An arginine stands out on a helix of TnpV, a protein from Roseburia, offering a positive charge right beside a patch of greasy leucines. Our starting design, a 76-residue minibinder, lays two helices against this site.

Target, possibly one domain of the protein: MNTTETDEMTFFERNGIRYEQRGDFLYPFLGACDNATITGVGKYGTLWMTWLFELDRRLHRKYLLEGTLIEKAMEFQEYACELENEIINATGISLGSTDDYLSVLVQQRQKWEVAQEIITHDGRVAIMKNKELREKEIKKRLEEA

Starting binder: MTAEEYKRRLQFLLEKLDRKVQQLKEIVKMAKKNGISLDDPKVKKAIDKVNKEADKIDKKILKLILQYLEELDENQ

Structure prediction before any mutation:
């Protein structure tokens, strides 16, 4: 029936967190994209819907009535995950300077937190710029009529 | 909540939201037909009232969606 391995899962494994082996130790992936979800919306897609509601209520309402809000959130999740991976790969973690497991964990957490801050700023700015461009285009069409 | 319950609650709220959006469109259409500026205080007050009602419905829908997505992901 059950194997003993299921009962021996760590807190992170019980919560669906992936691990990377570095030397003799397993280090958890703490990024928003490393814990795939069944819905495909993920943390970033969820945040994006909240940001859209806050920053561009009319577009949020439009997507709700069209039935496309979740699809758009999934698109942002996919984009955000690609960006997160690019940022994480660019920042690197220097394992050669220390072998202390806790020190590496702290560095990994800081790296992921920086990436999430960058992605948050990028997503919110994109929503605001899209709104500004749409409002400018509407004004232009009204002036030409 | 079940998928059927989620869909039922979502559809009910979306229908309410759609009615509010149609109400906004009618206010704007009536103002334009009668040559009344959208900056007119009575028109602005009517639009603001309906928009506030729509915003409450928008927020309920977002909360419902977020709740359901969280439940699905927790049940993995």
């Amino acid at each position: 029936m059950n194997t003993t391995e299921t009962d021996e899962m760590t807190f992170f494994e019980r919560n669906g967190i992936r691990y990377e082996q570095r030397g003799d130790f397993l280090y958890p992936f703490l990024g928003a994209c490393d814990n795939a979800t069944i819905t495909g919306v993920g943390k970033y897609g969820t945040l994006w819907m909240t940001w859209l509601f806050e920053l561009d209520r009319r577009l949020h309402r439009k997507y709700l009535l069209e039935g496309t809000l979740i699809e758009k959130a999934m698109e942002f999740q996919e984009y955000a995950c690609e960006l997160e991976n690019e940022i994480i790969n660019a920042t690197g973690i220097s394992l050669g300077s220390t072998d202390d497991y806790l020190s590496v964990l702290v560095q990994q957490r800081q790296k992921w937190e920086v990436a999430q801050e960058i992605i948050t700023h990028d997503g919110r700015v994109a929503i605001m710029k899209n709104k500004e461009l749409r409002e400018k285009e509407i004004k232009k069409r009204l002036e030409e009529a | 909540m079940t998928a059927e319950e989620y869909k039922r609650r979502l559809q009910f709220l979306l229908e309410k939201l759609d009615r509010k959006v149609q109400q906004l469109k009618e206010i704007v259409k009536m103002a334009k037909k009668n040559g009344i500026s959208l900056d007119d205080p009575k028109v602005k007050k009517a639009i603001d009232k309906v928009n506030k009602e729509a915003d409450k419905i928008d927020k309920k829908i977002l909360k419902l969606i977020l709740q359901y997505l969280e439940e699905l992901d927790e049940n993995q």

Nobody measured binding here; every structure and effect comes from a computational prediction. Mutations are always in the binder, and each variant is compared with its parent, the best design so far.

Q: Binder Asp58 packs against target Phe53 and forms a salt bridge with that arginine, Arg61. What does p.Asp58Gly do?

A: It is predicted to impair binding severely, and no reliable pose emerges. This parent probably depends on the charge pairing or packing that glycine removes.

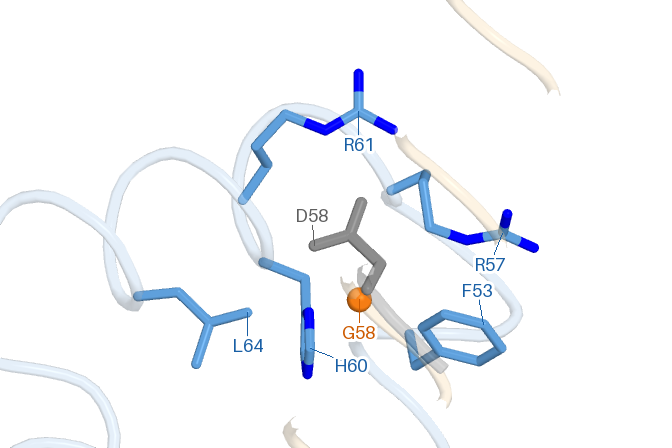
p.Asp58Gly on the parent's pose near target Phe53 and Arg61, with the old side chain gray, the new residue orange and the target blue. Each close-up shows one of several predicted models, with close polar atoms joined by dashes; the description keeps to bonds found in a majority of the models.

Q: Asp55 forms salt bridges with target Arg57 and Arg61, while Gln76 rests on target Ile38. How does p.Asp55Arg+p.Gln76Asp fare?

A: Predicted affinity is far lower, with no dependable placement. An arginine facing arginines suggests repulsion, though either mutation could contribute.

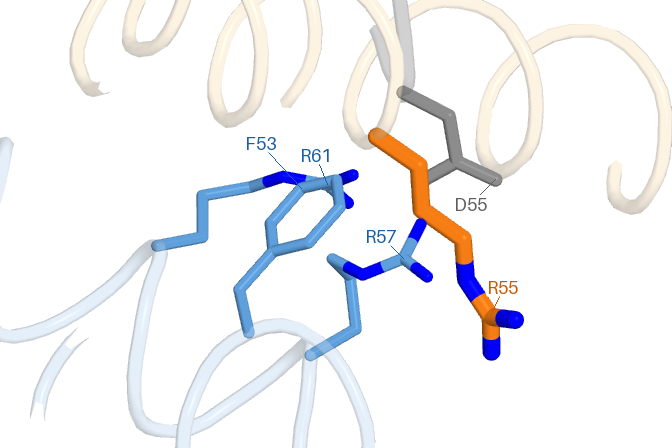
p.Asp55Arg on the parent's pose, with target Phe53, Arg57 and Arg61.

Q: What about p.Asp58Lys, replacing the acid that meets target Phe53 and Arg61?

A: The modelled interaction gets much weaker, and the pose becomes uncertain. Lysine likely turns attraction to Arg61 into repulsion.

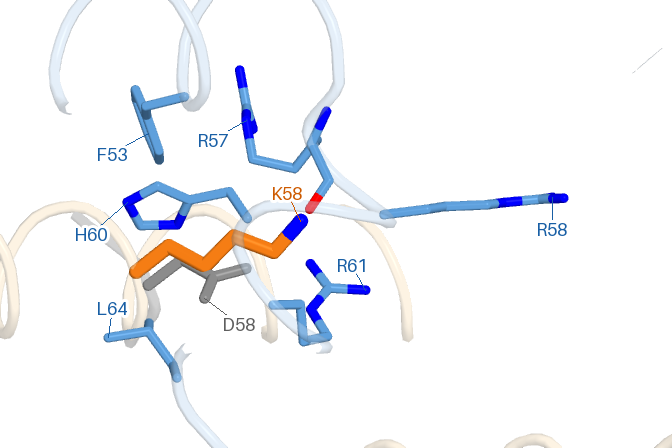
p.Asp58Lys on the parent's pose, with target Phe53, Arg57 and Arg61.

Q: Leu14 lies against target Leu64, and Asp55 pairs with Arg57 and Arg61. What follows from p.Leu14Arg+p.Asp55Glu?

A: Predicted affinity falls sharply, leaving no convincing pose. Arginine may suit the leucine contact poorly, or glutamate's extra length may misplace its charge. The pair cannot tell us which.

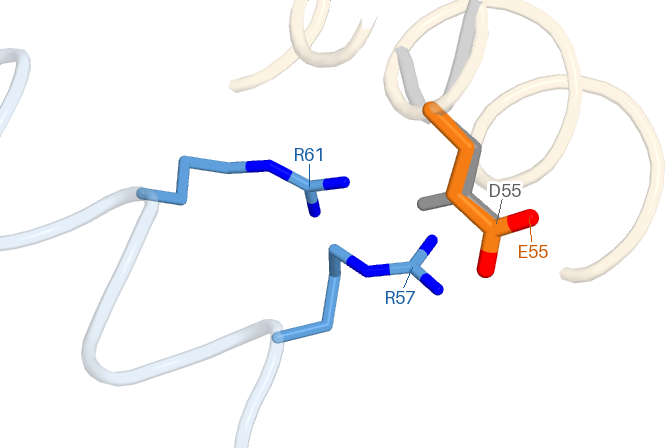
p.Asp55Glu on the parent's pose, facing target Arg57 and Arg61.

Q: Asp18 only grazes target Leu65. What happens with p.Asp18Glu?

A: It is predicted to improve binding, and this variant becomes the parent. Glu18 still just brushes Leu65. Elsewhere, binder Ile65 gains packing on target Ile70, while binder Val21 loosens from Leu65. A small adjustment in fit is plausible, but the local contact offers no explanation.

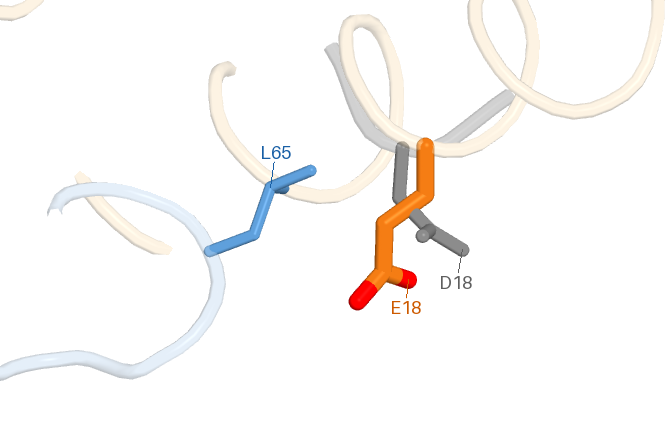
p.Asp18Glu beside target Leu65.

Q: Leu17 packs against target Arg61 and Leu65, and Ile65 against target Met49 and Ile70. How does p.Leu17Asn+p.Ile65Asp compare?

A: The modelled interaction becomes far weaker, and the binder cannot be placed with confidence. Both mutations put polar groups against largely greasy surfaces, where shedding water is probably costly.

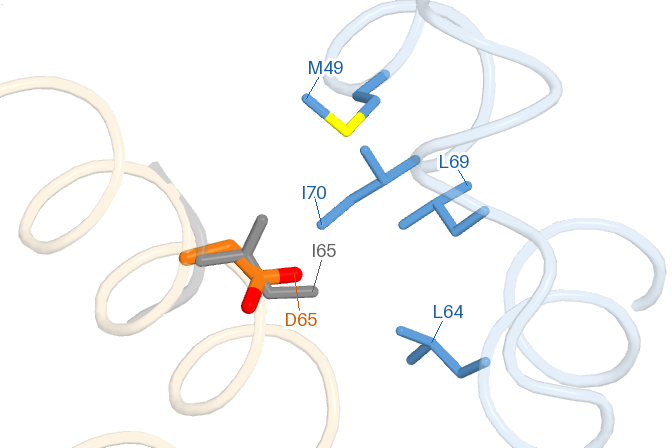
p.Ile65Asp on the parent's pose, among target Met49, Leu64, Leu69 and Ile70.

Q: Leu66 sits on target Thr46. What is the effect of p.Leu66Arg?

A: Predicted affinity is much lower. The pose shifts, and the arginine makes only glancing contact with target Thr50. A long, charged side chain seems a poor substitute for compact hydrophobic packing here.

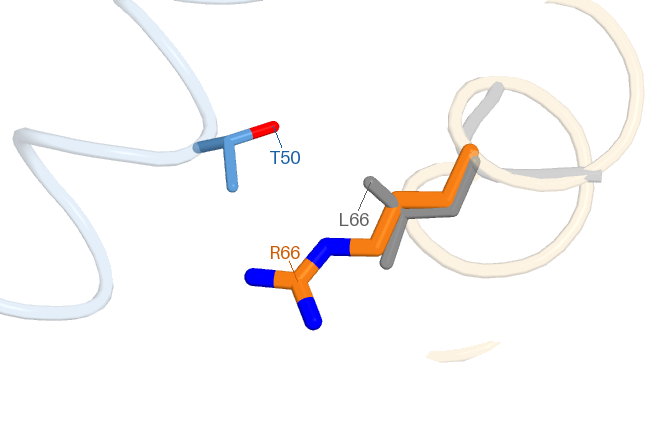
p.Leu66Arg near target Thr50, with the parent overlaid on the new pose.

Q: Leu17 leans on target Arg61 and Leu65, while Leu24 hardly reaches Arg61. What comes of p.Leu17Gln+p.Leu24Val?

A: The pair is predicted to impair binding greatly, with no trustworthy pose. As with asparagine, a polar residue at 17 may spoil the packing, although neither substitution was tried alone.

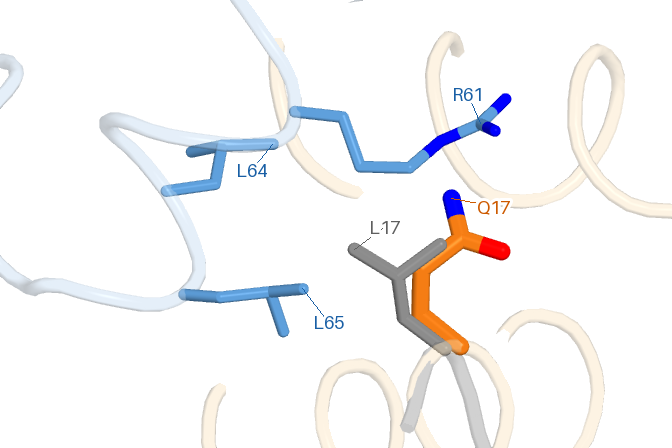
p.Leu17Gln on the parent's pose, with target Arg61, Leu64 and Leu65.

Q: Asp55 bridges target Arg57 and Arg61, and Lys59 lies against target Phe53. What does p.Asp55Val+p.Lys59Glu bring?

A: A much weaker modelled interaction, without a settled pose. Valine cannot form salt bridges, and glutamate may pack less well on the aromatic ring than lysine does. Either could be responsible.

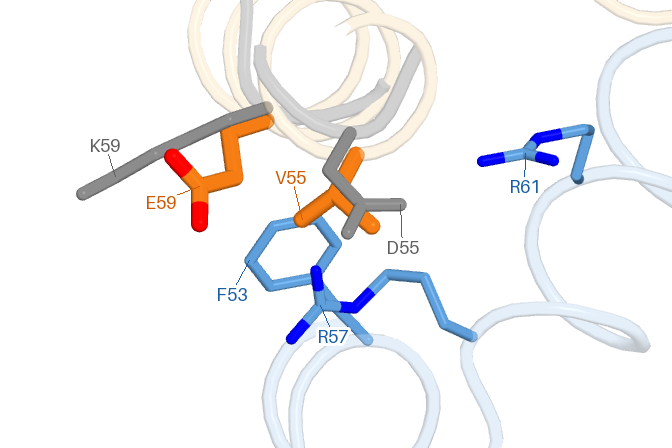
p.Asp55Val+p.Lys59Glu on the parent's pose, with target Phe53, Arg57 and Arg61.

Q: Glu15 has no lasting target contact, and Val21 now skims target Arg61 and Leu65. How does p.Glu15Ala+p.Val21Gln turn out?

A: Predicted affinity is higher, so both mutations pass into the new parent. Ala15 stays off the interface, while Gln21 hydrogen-bonds to Arg61 and packs on Leu65. Binder Asp58 trades its salt bridge and packing with Arg61 for hydrogen bonds to that residue's backbone and to target His60, which it also packs against. Binder Ile65 leaves target Ile70.

Glutamine's polar tip and carbon stem plausibly suit this border between charge and grease, though Ala15 may share the credit.

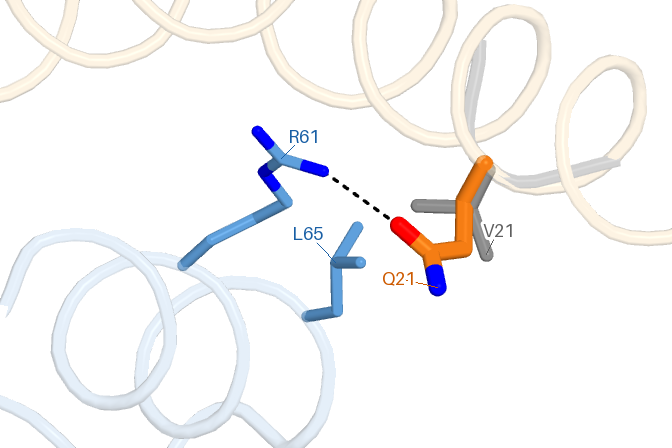
p.Val21Gln with target Arg61 and Leu65, the parent overlaid on the new pose.

Q: Asn51 hydrogen-bonds to target Arg61, which Ala54 just brushes. What about p.Asn51Tyr+p.Ala54Asp?

A: The modelled interaction gets far weaker. Asp54 forms a salt bridge with Arg61, and binder Asp58 pairs with Arg57 and Arg61. However, Tyr51 finds no stable contact, Gln21 loses its hydrogen bond, and Leu17 comes off target Leu64 and Leu65. The added charge pairs apparently cannot repay those losses.

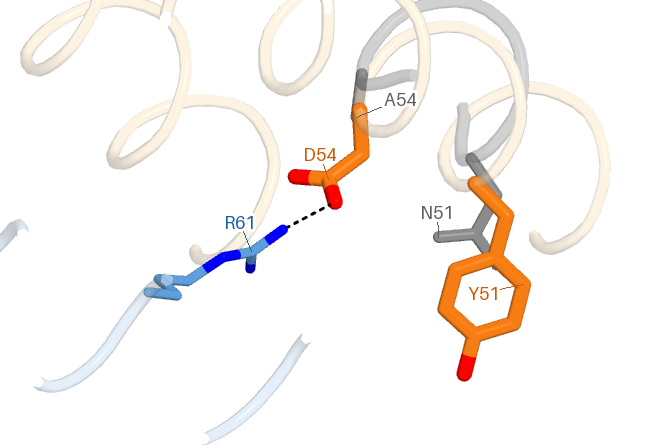
p.Asn51Tyr+p.Ala54Asp around target Arg61, the parent overlaid on the new pose.

Q: Asp58 now packs on target Phe53, His60 and Leu64, with hydrogen bonds to His60 and the Arg61 backbone. What does p.Asp58Arg do?

A: It is predicted to impair binding badly, and no clear pose results. Like lysine, arginine probably brings unwelcome bulk and positive charge near the target's arginines.

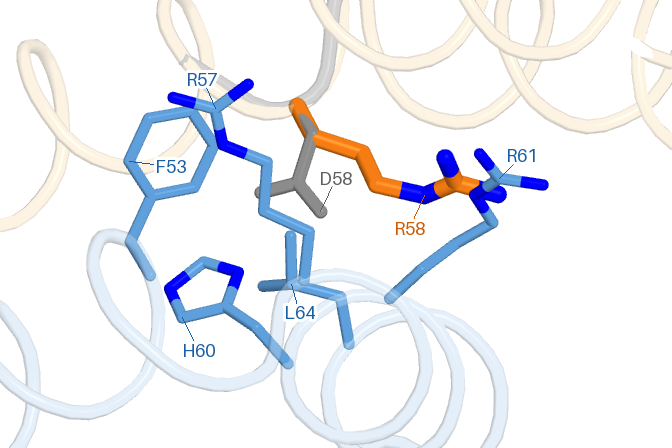
p.Asp58Arg on the parent's pose, with target Phe53, His60, Arg61 and Leu64.

Q: Gln11 has no steady target partner, and Leu66 rests on target Thr46. How does p.Gln11Ala+p.Leu66Ile compare?

A: Predicted affinity is about the same, so the parent stays. The pose shifts and binder Asp73 leaves target Thr37, but Ile66 keeps the Thr46 contact. A similar hydrophobic side chain appears to serve.

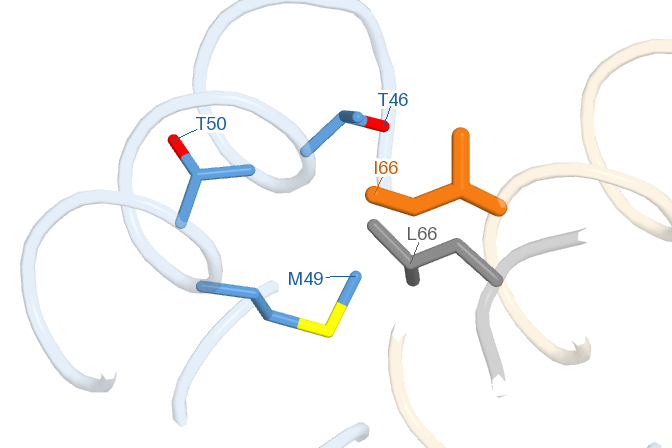
p.Leu66Ile with target Thr46, Met49 and Thr50.

Q: Neither Lys7 nor Lys52 holds a contact with the target. What happens with p.Lys7His+p.Lys52Ala?

A: The modelled interaction is essentially unchanged, and neither new residue engages the target. Binder Asp73 gains hydrogen bonds and packing with target Thr39, while Asp58 loses its bond to the Arg61 backbone, with no evident net benefit.

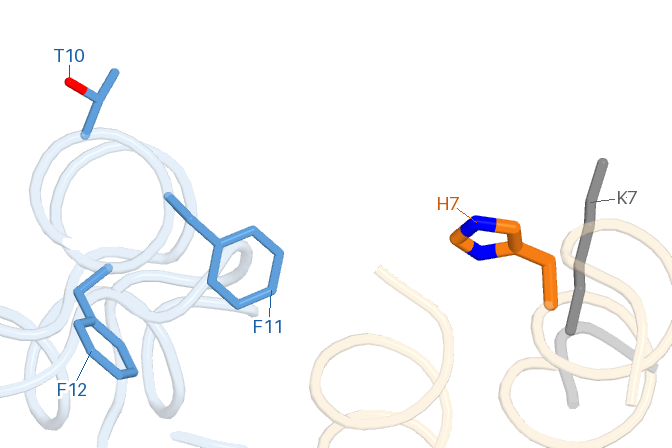
p.Lys7His with target Thr10, Phe11 and Phe12.

Q: Ala3 makes no consistent target contact. What is the effect of p.Ala3Tyr?

A: Predicted affinity is lower. Tyr3 finds no steady partner either. Binder Asp73 and Gln76 gain contacts with the target loop from Thr37 to Thr39, and Asp58 loses its backbone hydrogen bond. The previous variant lost that bond harmlessly, so the contacts leave this decline unexplained.

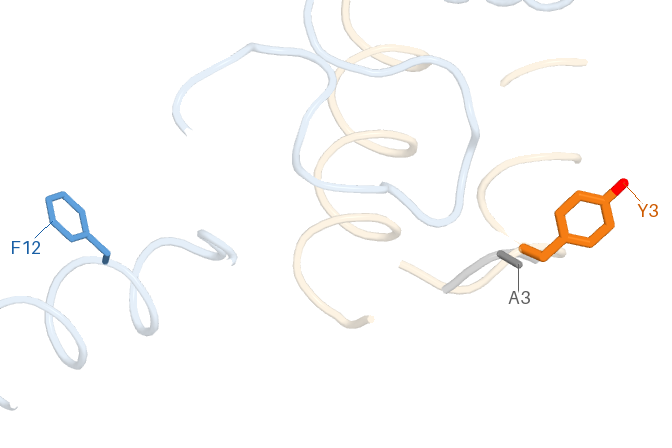
p.Ala3Tyr with target Phe12.

Q: Lys7 and the binder's loop residue Leu38 both lack stable target contacts. What follows from p.Lys7His+p.Leu38Asp?

A: Predicted binding holds roughly level. Both positions remain outside the interface, which may explain the tolerance, and Asp73 again picks up target Thr39.

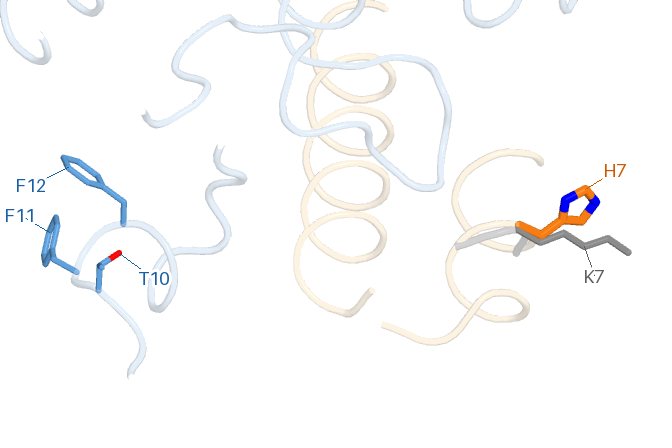
p.Lys7His alongside target Thr10, Phe11 and Phe12.

Q: What does p.Asp58Gly do in this parent, where the aspartate meets target Phe53, His60, Leu64 and the Arg61 backbone?

A: Predicted affinity hardly changes, although glycine only grazes Phe53, His60 and Leu64. The same mutation was very damaging in the starting design. Asp58 has since given up its salt bridge, and Gln21 and Asn51 now hydrogen-bond to Arg61, so the interface may rely on it less. A mutation's cost can depend on its background.

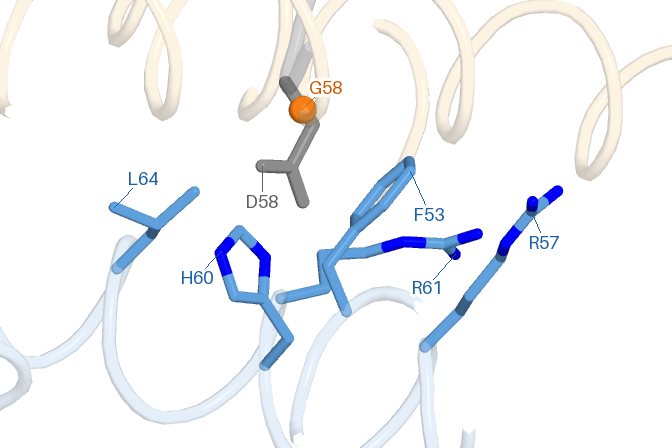
p.Asp58Gly with target Phe53, His60, Arg61 and Leu64.

Q: Glu4 has no regular target partner. How does p.Glu4Ala fare?

A: The modelled interaction stays much as it was. Alanine makes no lasting contact either, as fits a position away from the site.

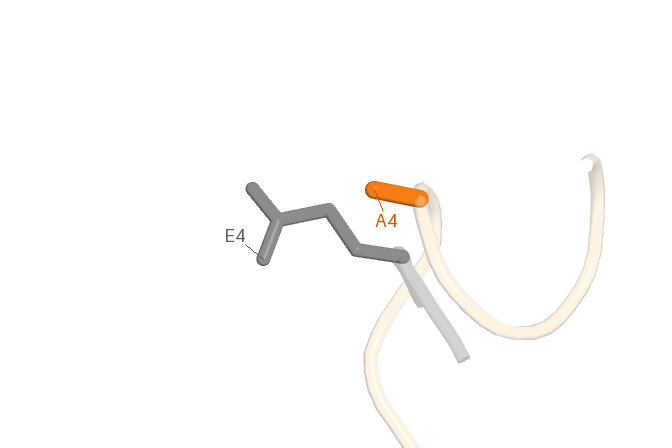
p.Glu4Ala, with no target residue close enough to draw.

Q: And p.Lys7His alone, replacing a lysine without a steady target contact?

A: Predicted affinity is comparable to the parent's. His7 stays unengaged, and Asp73 gains hydrogen bonds and packing with target Thr39, as in the other His7 variants. Extra contacts need not mean a better prediction.

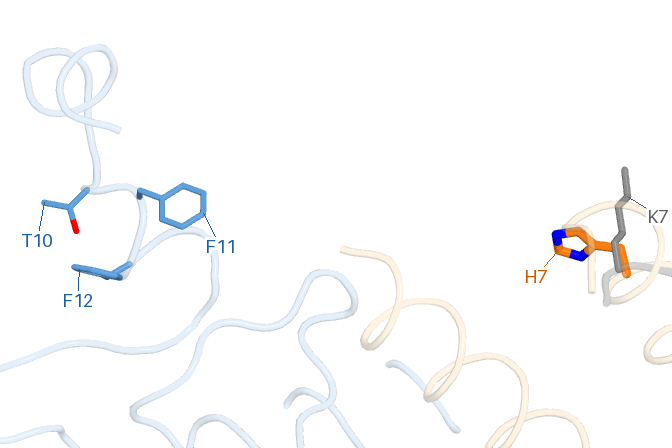
p.Lys7His near target Thr10, Phe11 and Phe12.

The best design overall is p.Glu15Ala+p.Asp18Glu+p.Val21Gln. Its predicted affinity is far higher than the starting binder's, and its interface is modelled with confidence.

Final binder: MTAEEYKRRLQFLLAKLERKQQQLKEIVKMAKKNGISLDDPKVKKAIDKVNKEADKIDKKILKLILQYLEELDENQ

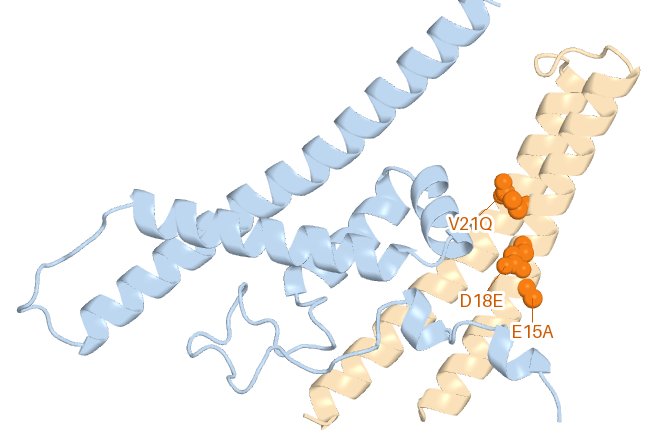
The final complex, with the target pale blue, the binder pale orange and the changed side chains as orange spheres.

So what does this target want? Around its Arg57 and Arg61, the predictions favor acidic or neutral polar partners: binder Asp55 for salt bridges, and Asn51 and Gln21 for hydrogen bonds to Arg61. Position 58 suits aspartate, accepts glycine in the final background, and fares poorly with lysine or arginine. At 18, beside target Leu65, glutamate is preferred to aspartate.

The rest is mostly hydrophobic packing. Binder Leu14, Leu17 and Ile61 cover the target's Leu64 and Leu65 patch, Leu62 and Ile65 meet Met49, Leu62 and Lys59 lie on Phe53, and leucine or isoleucine at 66 rests on Thr46. The predictions favor keeping charged or polar residues out of 14, 17, 65 and 66, though only 66 was changed alone. They also argue against positive charge facing the target's arginines, and against gaining salt bridges at the expense of existing packing and hydrogen bonds.